The target was a YopX protein domain-containing protein from Lachnospiraceae.

Target sequence: MRIRGFNEKKQEWVIIEITDGGAMVGLENWYDIASCSVGVSTEKADMRGKEVFQGDIILSYSTDIEMEIKYGCYQSYCPEDKCVMNNIGFYAVGETLKDMPIGPLDEYAIVIANTYGK

Starting minibinder sequence: QISEELFKLIEKIYDDFKKLIKKPKNKDNKNNPKDRVKKLYKLFKALVAIVKGAVSSEKDLKYLEKMYDDIEDAYDDFLKQ

Folding the sequences together gives this model.
């Protein structure tokens, strides 16, 4: 598991990696972190091989719009069951689109920004 | 899956924090335990904010809120030392 946050003093992103043994690699750099910058890695890459995090803004070639990568609860419609389903995980949000699962980001997405702006 | 990993990490950070604040202060220690306590506290709060939106069980939400309240009180007490 990988977690990012922006260090305001150093003006750079910090990564904490949680190892299989439970060690928190990079915790020494976790200071002066902007709370609104914190995001969890999807553990997926975009079309250019860039790691995608919660809070990234992608250009989606499947929708041709900018979308925000979020983590949490989101709703989807199941046509087979004709009902709205509640889902937990990473999802993408566009201004004119229903929330959708992120899927294979390396097939359609390019990270262009993030919600923190750095 | 990822929500379970985040929840386990929150619990680990909580436990590490509680152990660290109970240690006697060592005047000769190069590492300031106050700095590490603060880092664990800040990380705990950030991860709780992330996972709260993904927790659907009322039992798990109450457990998370109890840890959050306890760590806030413990951190405030630690800073007053």
């Amino acid at each position: 598991m990988r977690i990012r946050g922006f260090n305001e003093k150093k003006q750079e992103w910090v990564i904490i990696e949680i190892t299989d043994g439970g060690a928190m690699v990079g915790l020494e750099n976790w200071y002066d972190i902007a709370s609104c910058s914190v995001g969890v890695s999807t553990e997926k890459a975009d079309m250019r091989g860039k790691e995608v995090f919660q809070g990234d803004i992608i250009l989606s070639y499947s929708t041709d719009i900018e979308m925000e990568i979020k983590y949490g609860c989101y709703q989807s419609y199941c046509p087979e069951d004709k009902c709205v389903m509640n889902n937990i995980g990473f999802y993408a949000v566009g201004e004119t689109l229903k929330d959708m699962p992120i899927g294979p980001l390396d097939e359609y997405a390019i990270v262009i920004a993030n919600t923190y702006g750095k | 899956q990822i929500s379970e990993e985040l929840f386990k990490l929150i619990e680990k950070i909580y436990d590490d924090f509680k152990k660290l604040i109970k240690k006697p202060k060592n005047k000769d220690n190069k590492n300031n335990p106050k700095d590490r306590v603060k880092k664990l506290y800040k990380l705990f709060k950030a991860l709780v904010a992330i996972v709260k939106g993904a927790v659907s069980s009322e039992k798990d939400l109450k457990y998370l809120e109890k840890m959050y309240d306890d760590i806030e009180d413990a951190y405030d007490d630690f800073l007053k030392q």

Binding was never measured; all structures and outcomes described here are computed predictions.

## Design 1: L43M

With L43M in place, the binder was predicted to fall far short of the parent sequence, the best design so far and here the starting one. L43, in the binder's second helix, had rested against target I16 and W30. Methionine kept both partners, but binder L40 lost its contact with target M24. A flexible, unbranched side chain may have filled this hydrophobic site less firmly than leucine did. The mutation was dropped.

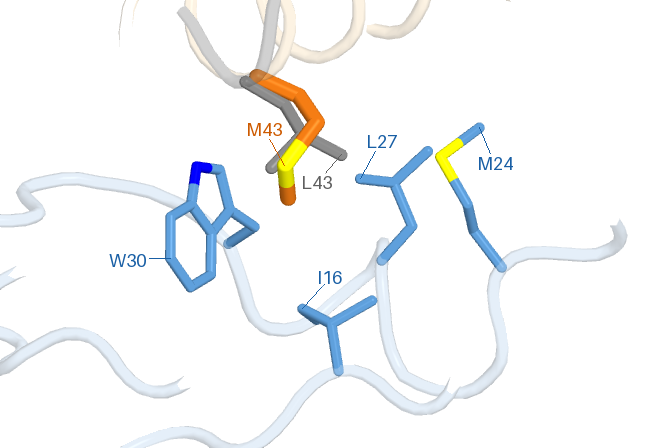
L43M beside target I16, M24, L27 and W30, with the old side chain in gray, the new one in orange and the target's residues in blue. Only one of the repeated predictions is pictured each time, with dashes for its possible hydrogen bonds; the text goes by what most predictions agree on, which may be fewer bonds.

## Design 2: I50F

What I50F did was sharply reduce predicted binding. Farther along the second helix, I50 had lain against target V40 and Y71. Phenylalanine retained these contacts and also reached target Q54, while binder K39 parted from target Y31. The ring may have been too bulky for a site that already suited isoleucine, disturbing the fit elsewhere along the helix. I50 was retained.

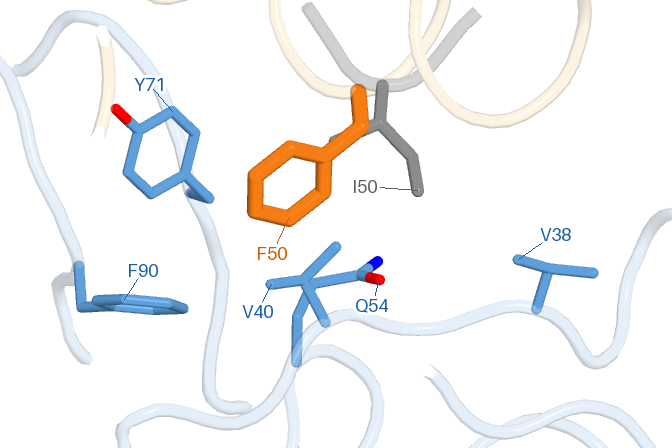
I50F with target V38, V40, Q54, Y71 and F90.

## Design 3: K39F

K39F greatly weakened the modelled affinity for the target. This second-helix lysine had done two jobs, packing against target L27, W30 and Y31 and donating a hydrogen bond to the backbone of target E28. Phenylalanine met target I16, L27 and W30, but its side chain could not supply that bond. Binder L6, L40 and L47 also lost their respective contacts with target Y71, M24 and I3. Lysine's combination of a long hydrocarbon stem and a polar tip probably suited the site better, and it was kept.

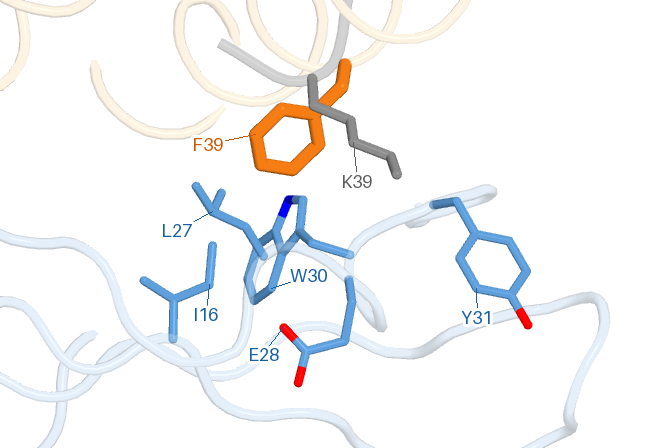
K39F with target I16, L27, E28, W30 and Y31.

## Design 4: R36F

Binding was computed for the R36F variant, and the result was a large loss relative to the parent sequence. R36, in the second helix, had only grazed target L27. Phenylalanine settled against that leucine, but in the binder's first helix L6 lost target V40 and K12 lost target G22. The local gain may have come at the expense of the other helix's seating. The mutation was discarded.

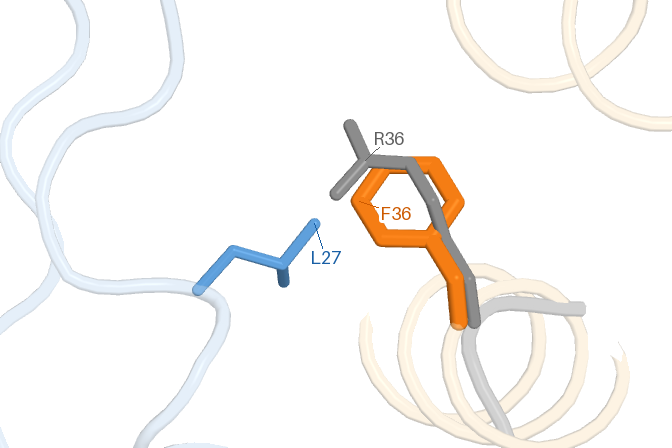
R36F beside target L27.

## Design 5: I2L

With I2L in place, the binder was predicted to outbind the parent sequence. At the start of the first helix, I2 had touched target Y71 and F90. Leucine held on to both aromatic residues and added target M1 and V40, although binder L6 gave up its own contact with V40. Leucine is the same size as isoleucine but branches farther from the backbone, which probably let it reach more of this hydrophobic patch. The I2L design became the parent sequence.

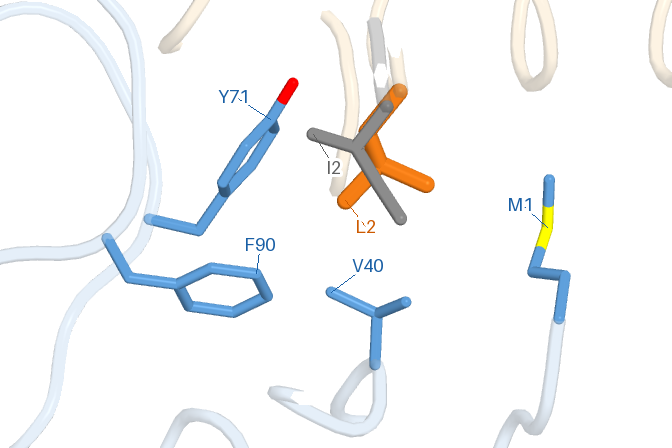
I2L with target M1, V40, Y71 and F90.

## Design 6: L9M

What L9M did, in essence, was leave predicted binding as it was. Both side chains lay against target I18 from the first helix, and the variant gained a contact between binder L43 and target M24. The site seemed to accept either aliphatic residue, and the extra contact brought no clear benefit. L9 stayed.

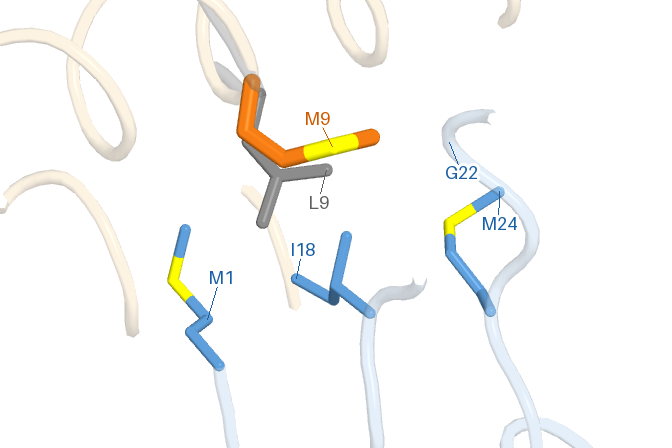
L9M with target M1, I18, G22 and M24.

## Design 7: G53A

G53A left the expected affinity about the same. Near the end of the second helix, G53 had formed a backbone-to-backbone hydrogen bond with target C73. Alanine preserved this bond, which requires no particular side chain. Binder I50 lost contact with target V38 and V40 at no evident cost. The mutation was not carried forward.

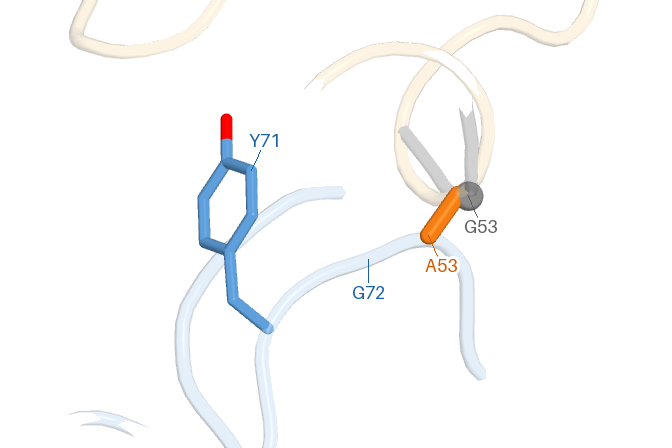
G53A beside target Y71 and G72.

## Design 8: A54T

For the A54T variant, computed binding came out level with the parent sequence. A54, at the end of the second helix, had sat against target Y71 and G72, and the larger threonine reached target I88 as well. However, the hydrogen bond from binder G53 to target C73 disappeared, as did the contact of binder I50 with target V38. Gains and losses may have cancelled, and A54 was kept.

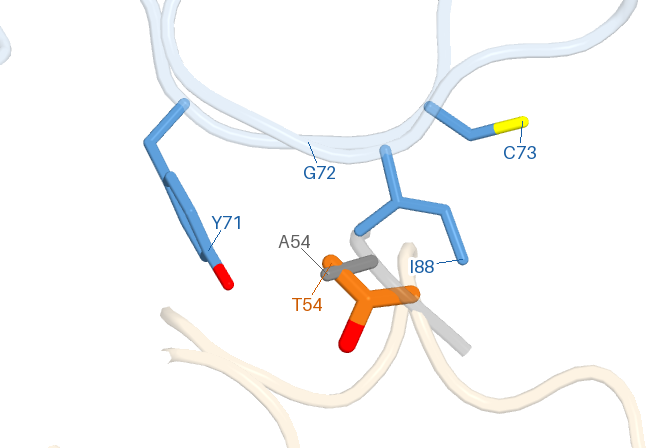
A54T with target Y71, G72, C73 and I88.

## Design 9: K39F alongside L2

With K39F in place, now on the parent sequence carrying I2L, the binder was predicted to underperform that parent. Phenylalanine kept all of the lysine's packing partners, target L27, E28, W30 and Y31, but lost the hydrogen bond to the E28 backbone. Binder I50 also lost target V38, a change already seen without penalty. The missing bond was common to both K39F designs and was therefore the likelier cause. Lysine again remained.

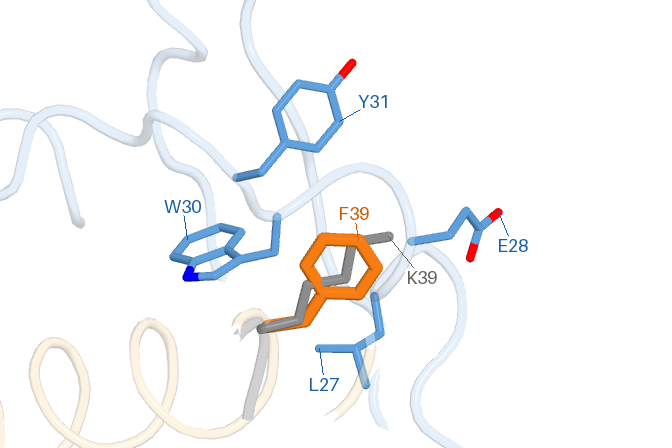
K39F with target L27, E28, W30 and Y31.

## Design 10: G53Q

The effect of G53Q was to leave modelled binding much as before. Like alanine, glutamine maintained the main-chain hydrogen bond to target C73, and its long polar side chain found no steady partner. Binder I50 slipped away from target V38. Position 53 thus appeared to engage the target through its backbone, with little regard to side-chain size. The parent sequence was unchanged.

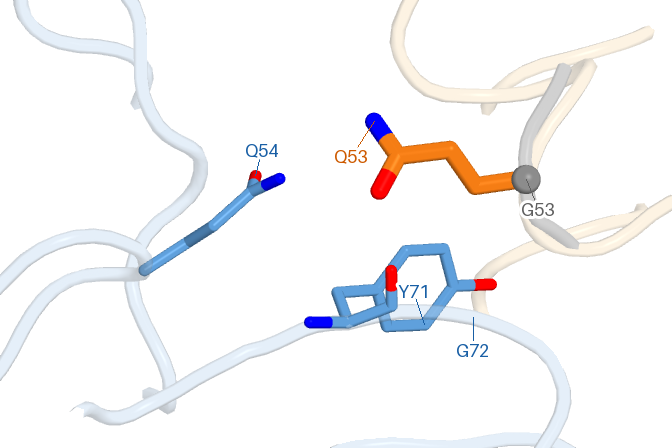
G53Q with target Q54, Y71 and G72.

## Design 11: E5K

E5K made no appreciable difference to predicted affinity. In the starting design, this first-helix glutamate had been near the like charge of target E43, so a reversal of charge might have seemed useful. In the parent sequence, however, it merely brushed target M1, and lysine did the same. The position was probably too peripheral for its charge to matter, and E5 was retained.

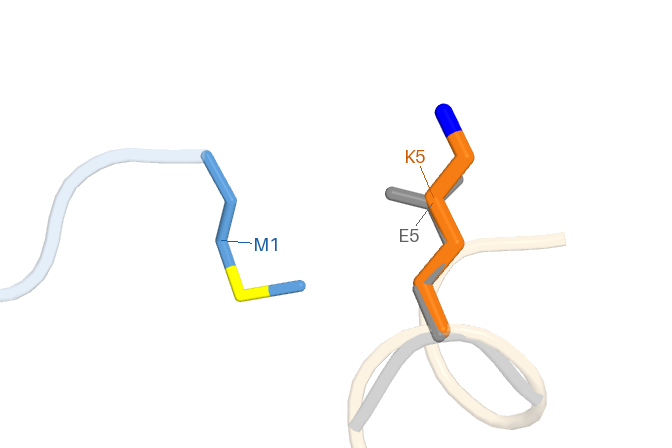
E5K beside target M1.

## Design 12: V55K

When binding was computed for V55K, the result was a large loss relative to the parent sequence. In the loop after the second helix, valine and lysine alike made only glancing contact with target C73. Around them, the backbone hydrogen bond to C73 moved from binder G53 to A54, binder I50 lost target V38 and Y71, and binder L40 gained target L27. The lysine's own contacts did not explain the loss, but a charge in place of a small hydrophobic group may have reshaped the end of the helix. The mutation was rejected.

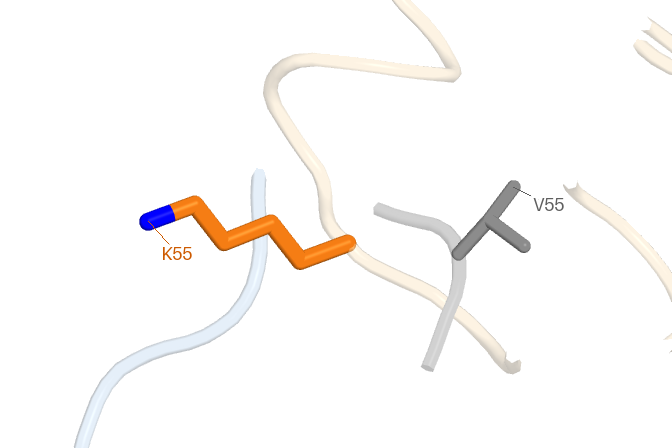
V55K, with no target residue near enough to be drawn.

## Design 13: S56Y

With S56Y in place, the binder was predicted to match the parent sequence. S56, in the same loop, had made no lasting contact with the target. Tyrosine spread over target C73, N86 and I88 and hydrogen-bonded to the backbone of target N87, while binder I50 lost target V38. The contacts alone did not explain the absence of a gain, although ordering a loop can carry a cost that offsets new interactions. S56 stayed.

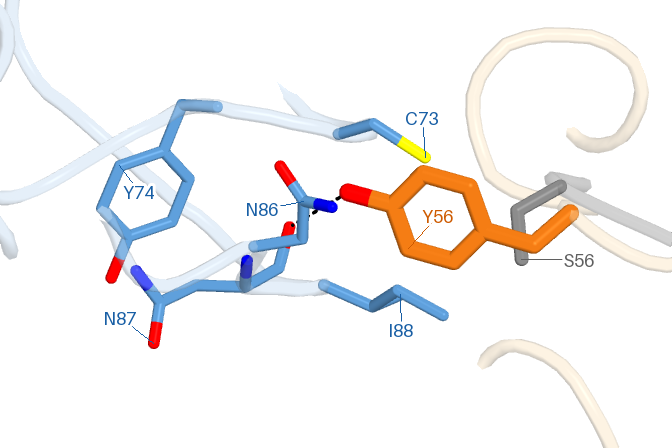
S56Y with target C73, Y74, N86, N87 and I88.

## Design 14: L43F

What L43F did was boost predicted binding. Where leucine had reached from the second helix to target I16 and W30, phenylalanine also engaged target I3, I18, M24 and L27. In addition, binder K12 gained a hydrogen bond to the backbone of target G22.

The broad, rigid ring appeared to fill a hydrophobic pocket that leucine and methionine had occupied only in part. Phenylalanine had fared poorly at binder positions 36, 39 and 50, which suggested that the benefit came from matching this pocket's shape more than from hydrophobicity alone. The design carrying I2L and L43F became the parent sequence.

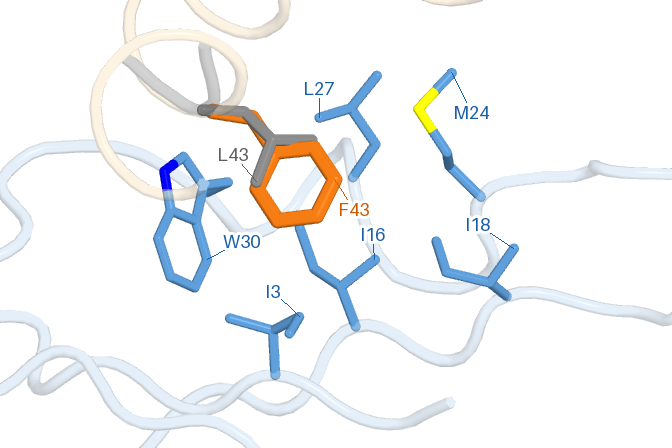
L43F with target I3, I16, I18, M24, L27 and W30.

## Design 15: F43A

F43A severely weakened the expected affinity. Phenylalanine had contacted target I3, I16, I18, M24, L27 and W30, whereas the alanine variant could not be placed reliably on the target, so its contacts were unknown. A lone methyl group would presumably leave the pocket largely empty, consistent with position 43 serving as an anchor. F43 was kept.

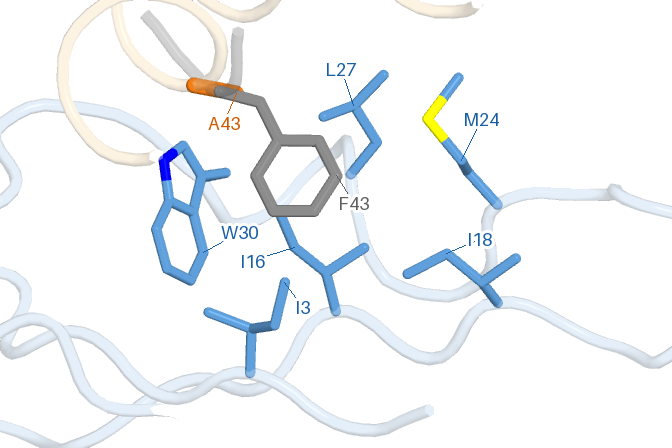
F43A with target I3, I16, I18, M24, L27 and W30.

## Design 16: D35N

Binding was modelled for the D35N variant, and the result was parity with the parent sequence. Neither aspartate nor its neutral counterpart engaged the target steadily from this second-helix position. The hydrogen bond between binder K12 and target G22 vanished without apparent penalty, suggesting that it had contributed little to the gain from L43F. The mutation was not adopted.

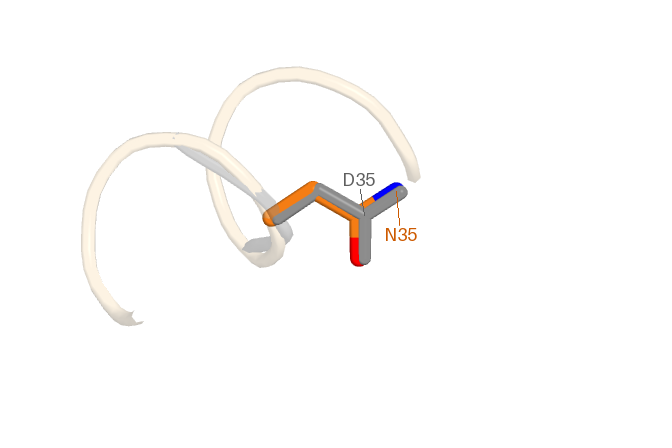
D35N, with no target residue close enough to be shown.

## The resulting binder

The best design carried I2L and L43F and was predicted to bind far better than the starting sequence, with a confidently modelled interface. Each mutation had improved the prediction in a separate step.

Final sequence: QLSEELFKLIEKIYDDFKKLIKKPKNKDNKNNPKDRVKKLYKFFKALVAIVKGAVSSEKDLKYLEKMYDDIEDAYDDFLKQ

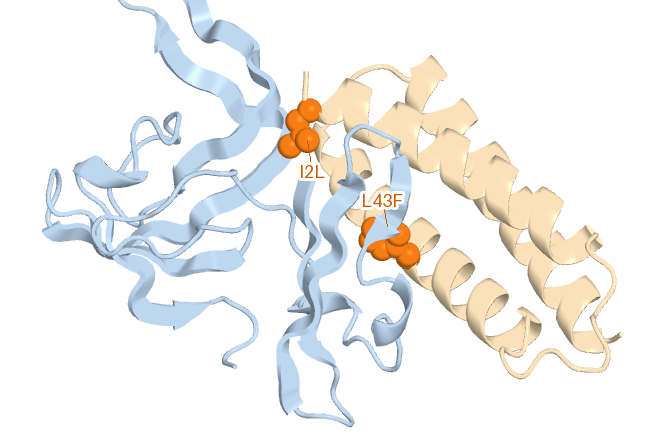
The whole final complex, with the target in pale blue, the binder in pale orange and the side chains changed by I2L and L43F as orange spheres.

## What the target favored

The predictions favored a pair of helices presenting closely fitted hydrophobic side chains. Binder position 43 did best with a large aromatic ring, phenylalanine, in the pocket lined by target I3, I16, I18, M24, L27 and W30. Position 2 preferred leucine to isoleucine against target M1, V40, Y71 and F90, and position 50 preferred isoleucine to phenylalanine beside target V40 and Y71. Position 39 favored lysine, probably because it could both pack and donate a hydrogen bond to the backbone of target E28. Binder L6, L9, I13, L40, A46, L47 and A54 completed the nonpolar face, with backbone hydrogen bonds from binder S3 to target Y71 and from binder G53 to target C73.

The predictions argued against methionine or alanine at binder position 43, phenylalanine at 36, 39 or 50, and lysine at 55. The mutations tried at 5, 9, 35, 53, 54 and 56 were tolerated but offered no clear gain, even when they added contacts. Predicted binding improved where an existing hydrophobic contact was reshaped to fit its site more fully.